Mutations in an antibody Fv directed at a staphylococcal glycosyltransferase

The target was a family 2 glycosyltransferase from Staphylococcus, and the sequence used may represent only part of the protein. The site was a largely helical surface with adjoining loop and strand residues.

Target sequence: MEKLLSIVVPVYNNAYFLETCIESINKLNINKDKIEAIFVDDRSSDNSLEIVESFATKYDFIKVIQLAENTGSPS

Starting Fv: VH: EVQLVESGGGLIQPGGSLRLSCVVSGFTISDYGISWIRQAPGKGLEWVSVIIERGTTYYADSVKGRFTISRDSSQNTLYLQMNSLRAEDTAVYYCARQNRNRHAWGQGTLVTVSS VL: DIQMTQSPSPLSASVGDRVTITCQASQDVFGFVNWYQQKPGKAPKLLIHDASTLQAGVPSRFSGSGSGTDFTFTISSLQPEDIATYYCQQDYIFPWTFGGGTKVEIK

Folding the sequences together gives this model.
Amino acid sequence: MEKLLSIVVPVYNNAYFLETCIESINKLNINKDKIEAIFVDDRSSDNSLEIVESFATKYDFIKVIQLAENTGSPS
Amino acid sequence: EVQLVESGGGLIQPGGSLRLSCVVSGFTISDYGISWIRQAPGKGLEWVSVIIERGTTYYADSVKGRFTISRDSSQNTLYLQMNSLRAEDTAVYYCARQNRNRHAWGQGTLVTVSS
Amino acid sequence: DIQMTQSPSPLSASVGDRVTITCQASQDVFGFVNWYQQKPGKAPKLLIHDASTLQAGVPSRFSGSGSGTDFTFTISSLQPEDIATYYCQQDYIFPWTFGGGTKVEIK
């Protein structure tokens, strides 16, 4: 399926940001079949991963990828 | 057509074990998070467990350490292994896909834990 | 775990009444609350997601509102077929806890 918009979101110990980020994407006035939001977890130690996994379970347009080693920032 | 069909419920003594199955059709089980939700007779809904798309599992505190959720993608089937059963585990057990736009529930299977 | 406290329980009302059910979360769930209807012997049916968004095919007399910790579900004019038990559920973070339920009865 071709996407009009792909959003890549770095996730590393930033749980405080994720709720606002997800709500903003959810409120975009665009067909969600044409959007993907890919959350790339850099092996967080807070509850950031659990939050994005909860959202990926309920929203089709959200995907989660966990990196094999912590890199400290998105590459 | 999407269907989820639970089976494996029955009568069991406290301390026993039971495995529930949920056979899924109309979608590939590993593409979605699938949950177990239970309801004791005359009581409210209780979320029990989920296995999410990427394979991570989560449990309610009331069942953690006793119940194990798993899936077999080749059989398109979800499982709930229930060990060390207690009277308070008596309930109808539903499997459900709780994706926002693709909600689907099974009809449930009854587990009765009684001496 | 996030507790969802639902009230009233039970609730009696007449056909045509405005029915209001509230749900309070023990911590901020932002707008991530669902409302379900369950009739006897049936699996729950999702009516509202994201606090206020109606599912397709759900009558417009049903509505939801709220954010943060305080959420409200409303039936603007109760119909006989609306006799059911209603549940809130937060789906912000696992475990996706339910409220205790509100059984709606006709007086």

Residues are numbered sequentially along each chain. H: and L: mark the antibody's heavy and light chains, and target residues have no prefix. All structures and effects came from computation, and none was measured experimentally.

The starting Fv lay across the helix running from Glu50 to Lys58. Its light chain also reached Glu19 on a neighbouring helix, while its heavy chain extended to Asp60 and the strand around Val64. Each variant was built on the best design so far, the incumbent, and compared with it.

(1) H:G33S/H:E53R/H:Y58H was expected to be a stronger binder than the starting Fv and became the incumbent. In CDR-H2, H:Glu53 had paired with Lys63, whereas H:Arg53 formed a salt bridge with Asp60. H:His58 kept the tyrosine's Glu50 packing and Glu53 hydrogen bond and also packed against Glu53. In CDR-H1, H:Ser33 rested on Thr57, which glycine had only grazed. Closer packing and a charge suited to this acidic surface may both have helped.

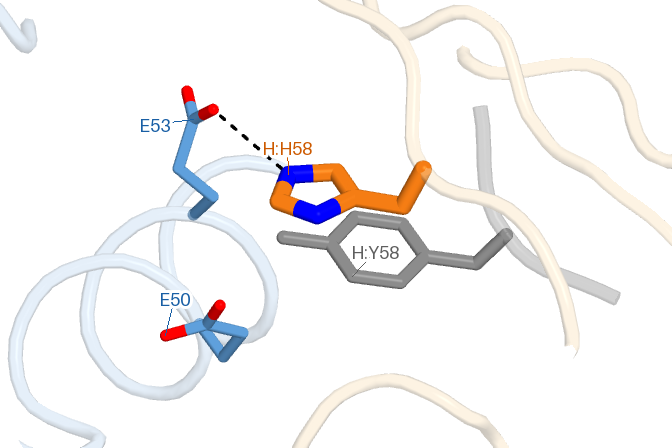
H:Y58H beside Glu50 and Glu53, with the old side chain in gray, the new one in orange and target residues in blue. Each close-up shows one of several predicted models, with close polar atoms joined by dashes; the text follows the consensus of the predictions, so the two can differ.

(2) H:R54H/H:N99R/L:I93H gave what was expected to be a far weaker binder. It could not be placed reliably on the target, so its contacts were unknown. In the incumbent, H:Arg54 paired with Glu53 and packed on Val64, L:Ile93 lay against Asn47, Glu50 and Ile51, and H:Asn99 brushed Thr57. Histidine, being shorter and mostly neutral, probably replaced the arginine poorly.

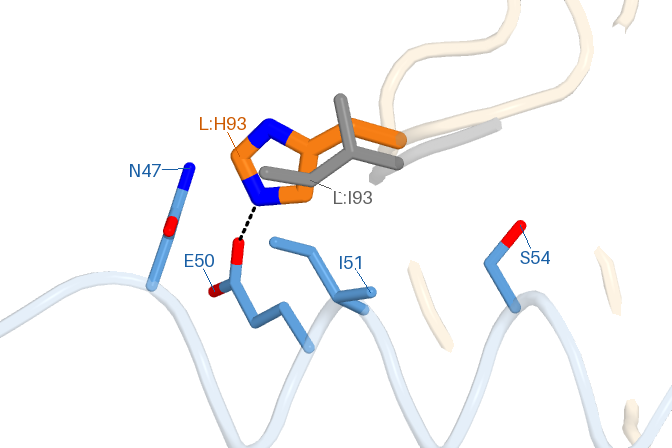
L:I93H with Asn47, Glu50, Ile51 and Ser54.

(3) With L:Y92P/L:I93L/L:F94W, a much weaker binder was expected, and no dependable binding position emerged. These CDR-L3 residues had covered the central helix, with L:Tyr92 against Glu19, Ile51 and Phe55, and L:Phe94 against Glu50, Glu53 and Ser54. Proline removes an aromatic ring and constrains the backbone, which may have distorted the loop where it hydrogen-bonded to Ser54.

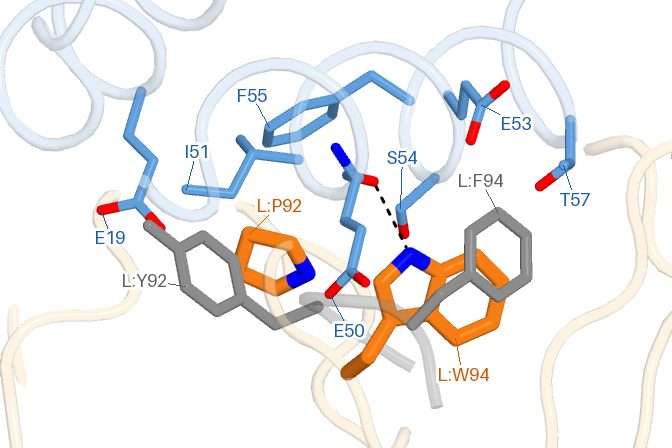
L:Y92P and L:F94W with Glu19, Ile51, Glu53, Ser54 and Phe55.

(4) H:R54H/H:T56H/L:W96Y was expected to be a weaker binder. Both histidines hydrogen-bonded to Glu53 and packed against it, but the H:Arg54 salt bridge was gone. In CDR-L3, L:Tyr96 still hydrogen-bonded to Ser54 but lacked the larger tryptophan's packing on Thr57. The new contacts apparently did not compensate for the lost charge and coverage.

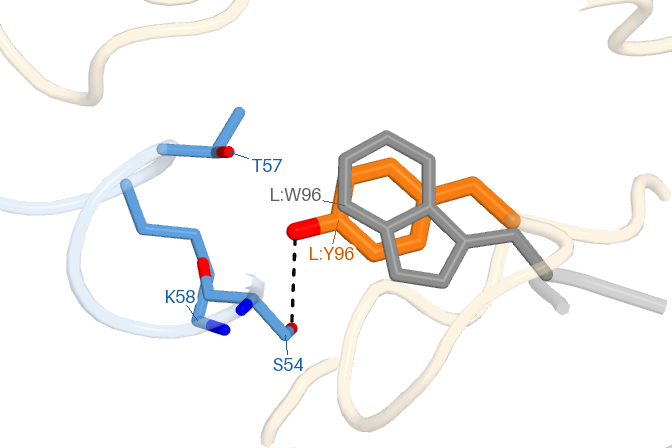
L:W96Y with Ser54, Thr57 and Lys58.

(5) For H:T56K/L:F94Q/L:W96S, the expectation was a far weaker binder, and its placement was uncertain. H:Thr56 had hydrogen-bonded to Glu53, while L:Phe94 and L:Trp96 had covered the helix around Ser54. Replacing these rings with smaller polar groups plausibly removed much of the surface that seated the Fv.

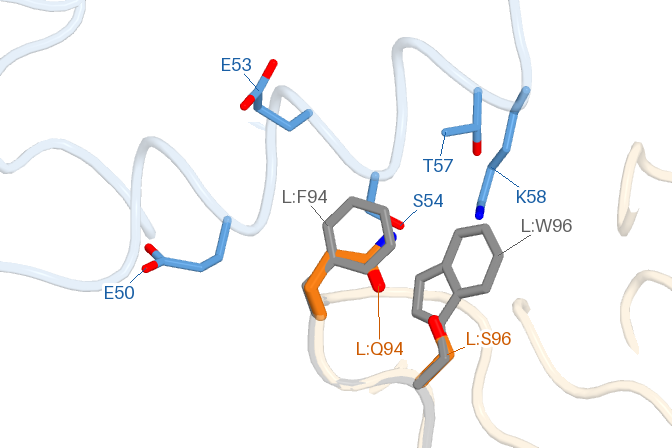
L:F94Q and L:W96S, laid onto the earlier design's pose, with Glu50, Glu53, Ser54, Thr57 and Lys58.

(6) H:N99Q/L:F30Y/L:F32Y yielded what was expected to be a stronger binder, and it replaced the incumbent. In CDR-L1, L:Tyr32 kept phenylalanine's packing on Phe55 and Lys58 and added hydrogen bonds to Glu19 and Glu23, carboxylates well suited to its hydroxyl. L:Tyr30 packed on Glu19 as its predecessor had. In CDR-H3, the longer H:Gln99 hydrogen-bonded to the Thr57 backbone. Gaining polar contacts while preserving packing was the likely benefit.

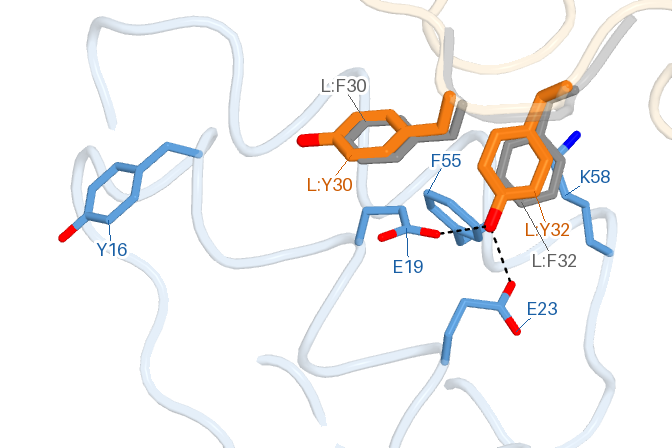
L:F32Y and L:F30Y with Tyr16, Glu19, Glu23, Phe55 and Lys58.

(7) H:R53E/L:Y32F was expected to be a much weaker binder. These reversions removed the Asp60 salt bridge, leaving H:Glu53 without a stable partner, and the hydrogen bonds to Glu19 and Glu23. L:Phe32 still packed on Phe55 and Lys58. The result supported a role for the arginine's charge, the tyrosine's hydroxyl or both.

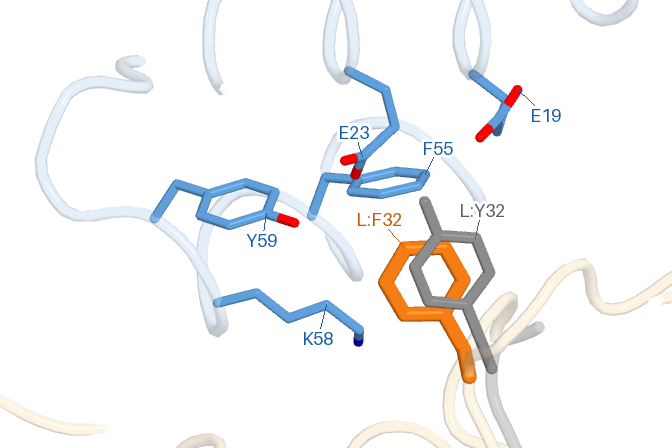
L:Y32F with Glu19, Glu23, Phe55, Lys58 and Tyr59.

(8) From H:S33Q/H:R53P/L:Y92F, a weaker binder was expected. H:Gln33 still packed on Thr57, and L:Phe92 reproduced the tyrosine's contacts. H:Pro53, however, made no lasting contact, and H:Arg54 lost a hydrogen bond to the Val64 backbone. Loss of the Asp60 pairing, perhaps with a shift in CDR-H2, was the likeliest cause.

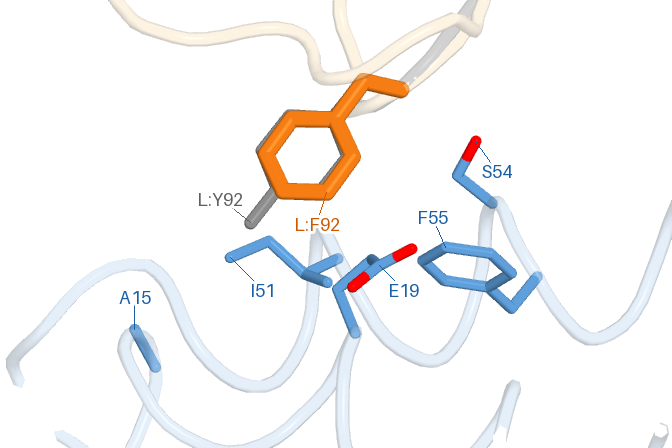
L:Y92F with Ala15, Glu19, Ile51, Ser54 and Phe55.

(9) H:R54Y/L:Y30N/L:Y32D was expected to be a weaker binder than the incumbent. H:Tyr54 spread over Glu53, Ala56, Lys63 and Val64, but offered Glu53 a hydrogen bond in place of a salt bridge. L:Asn30 lost contact with Glu19, and L:Asp32 paired with Lys58 while giving up the tyrosine's packing and hydrogen bonds. That charge pair seemed a poor exchange for the aromatic residues of CDR-L1.

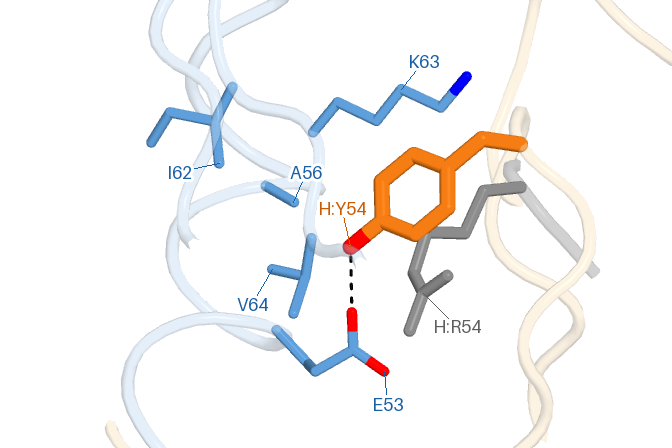
H:R54Y with Glu53, Ala56, Ile62, Lys63 and Val64.

(10) L:D91S/L:Y92N produced what was expected to be a far weaker binder. The backbone hydrogen bonds from these CDR-L3 positions survived, but L:Ser91 could not replace the salt bridge to Lys58, and L:Asn92 did not pack on Glu19, Ile51 or Phe55. H:Arg53 also lost its Asp60 pairing. Backbone contacts thus appeared insufficient without the acid and the ring.

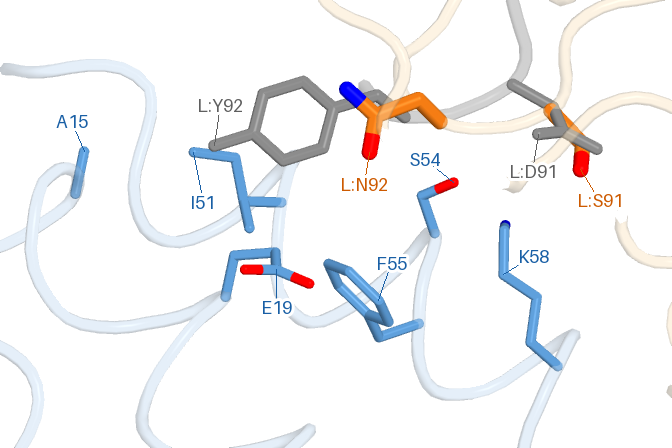
L:Y92N and L:D91S with Glu19, Ile51, Ser54, Phe55 and Lys58.

(11) In the case of H:R100W/L:Y30R, a much weaker binder was expected. In CDR-H3, H:Trp100 packed on Lys58 and Tyr59, which arginine had scarcely reached, and L:Arg30 traded packing on Glu19 for a salt bridge. These gains did not explain the outcome. Elsewhere, H:Ile52 lost its packing on Glu53 and Thr57 and H:Arg53 its Asp60 salt bridge, suggesting that the Fv had shifted.

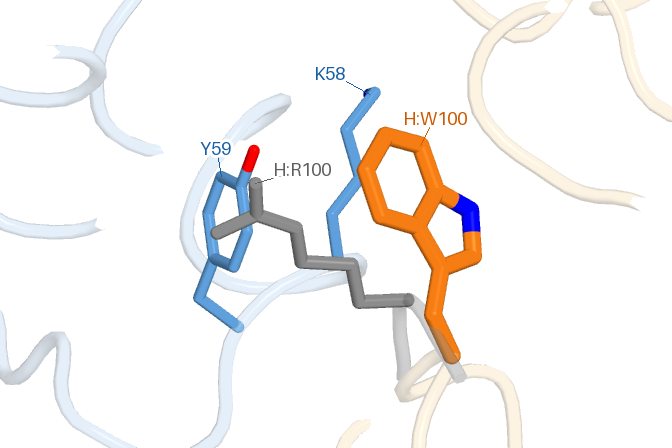
H:R100W with Lys58 and Tyr59, the old binder laid onto the new pose.

(12) H:Q99T/L:Y30H/L:F94H was expected to be a weaker binder. H:Thr99 kept the bond to the Thr57 backbone and packed on Tyr59 and Asp60, while L:His30 added a hydrogen bond to Glu19. L:His94 hydrogen-bonded to Thr57 but no longer covered Glu50 or Glu53. That lost packing, together with a broken salt bridge between H:Arg53 and Asp60, may have outweighed the additions.

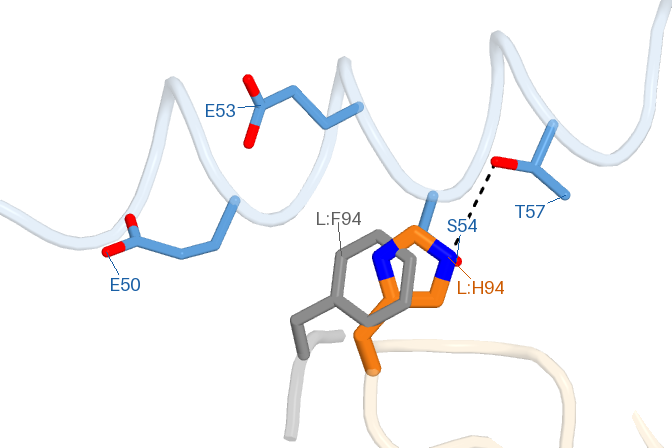
L:F94H with Glu50, Glu53, Ser54 and Thr57.

(13) H:R54T/L:Y32R/L:Y92W gave a design expected to be a far weaker binder. H:Thr54 retained only the Val64 packing, and L:Trp92 kept Ile51 and Phe55 but lost Glu19. L:Arg32 hydrogen-bonded to Ser54 and Thr57 instead of the glutamates, bringing its positive charge close to Lys58. Repulsion there probably compounded the loss of the Glu53 and Asp60 salt bridges.

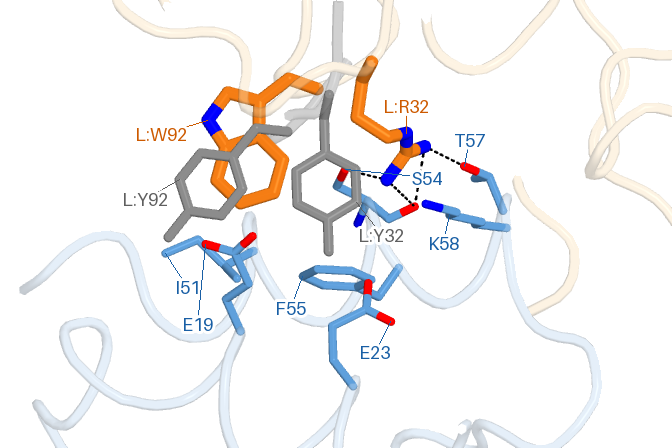
L:Y32R and L:Y92W with Glu19, Glu23, Ile51, Ser54, Phe55, Thr57 and Lys58.

(14) With H:R100N/L:Y30F, the expected result was a weaker binder. H:Asn100 gained packing and a backbone hydrogen bond with Lys58, and L:Phe30 still packed on Glu19, so local contacts offered no explanation. Changes in CDR-H2 may have mattered: H:Arg53 ceded its Asp60 salt bridge to H:Arg102, H:Ile52 left Thr57, and H:Arg54 lost its bond to the Val64 backbone.

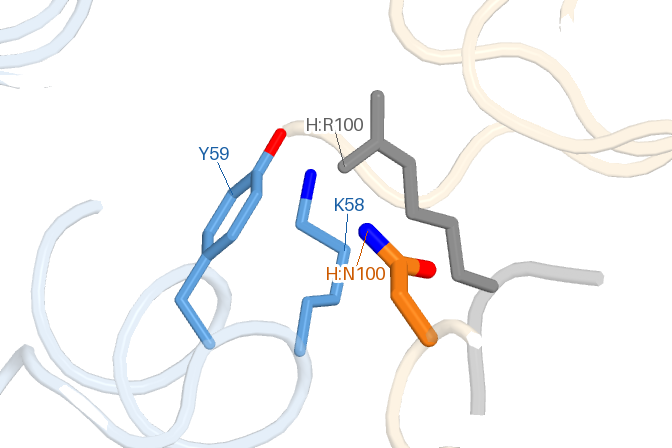
H:R100N with Lys58 and Tyr59.

(15) H:S33A/H:H58Y/L:Y32F was expected to be a much weaker binder. H:Ala33 and H:Tyr58 preserved their predecessors' contacts, but L:Phe32 lost the Lys58 packing and could not hydrogen-bond to Glu19 or Glu23. H:Arg53 again lost its Asp60 pairing. As in variant 7, the missing hydroxyl was a plausible cause, although it was never tested alone.

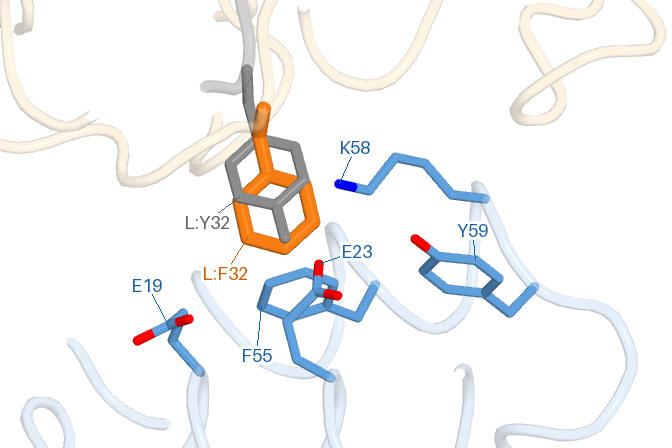
L:Y32F with Glu19, Glu23, Phe55, Lys58 and Tyr59.

(16) H:T56S/L:I93T was expected to be a stronger binder and became the incumbent. H:Ser56 kept the hydrogen bond to Glu53 without threonine's packing, while L:Thr93 stayed on Ile51 but withdrew from Asn47 and Glu50. With no contacts gained, the reason was unclear. Smaller, more polar side chains may have suited this acidic end of the helix.

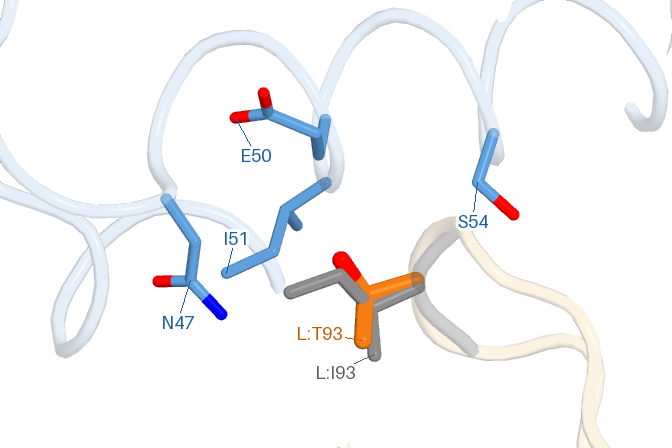
L:I93T with Asn47, Glu50, Ile51 and Ser54.

Variant 16 was the best design overall, carrying the mutations of variants 1, 6 and 16. Its interface was predicted with confidence, and it was expected to be a far stronger binder than the starting Fv.

Final Fv: VH: EVQLVESGGGLIQPGGSLRLSCVVSGFTISDYSISWIRQAPGKGLEWVSVIIRRGSTHYADSVKGRFTISRDSSQNTLYLQMNSLRAEDTAVYYCARQQRNRHAWGQGTLVTVSS VL: DIQMTQSPSPLSASVGDRVTITCQASQDVYGYVNWYQQKPGKAPKLLIHDASTLQAGVPSRFSGSGSGTDFTFTISSLQPEDIATYYCQQDYTFPWTFGGGTKVEIK

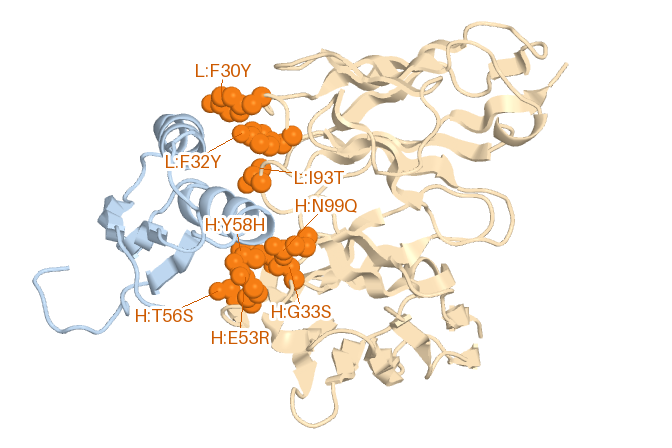
The final complex, with the target in pale blue, the binder in pale orange and side chains that differ from the start as orange spheres.

Because mutations were always combined, preferences at single positions remain inferences. The predictions favored complementary charges around the central helix: H:Arg53 for Asp60, H:Arg54 for Glu53 and L:Asp91 for Lys58. They favored aromatic coverage from L:Tyr92, L:Phe94 and L:Trp96 along the helix and from L:Tyr30 at Glu19, with L:Tyr32 both packing on Phe55 and hydrogen-bonding to Glu19 and Glu23. Small polar residues suited H:33, H:56 and L:93, while H:His58 and H:Gln99 supplied hydrogen bonds to Glu53 and the Thr57 backbone. The predictions argued against removing the paired charges, replacing the light-chain rings with small polar groups, introducing proline at H:53 or L:92, and placing a positive charge at L:32 beside Lys58. New local contacts were a poor guide when CDR-H2 lost its hold on the target.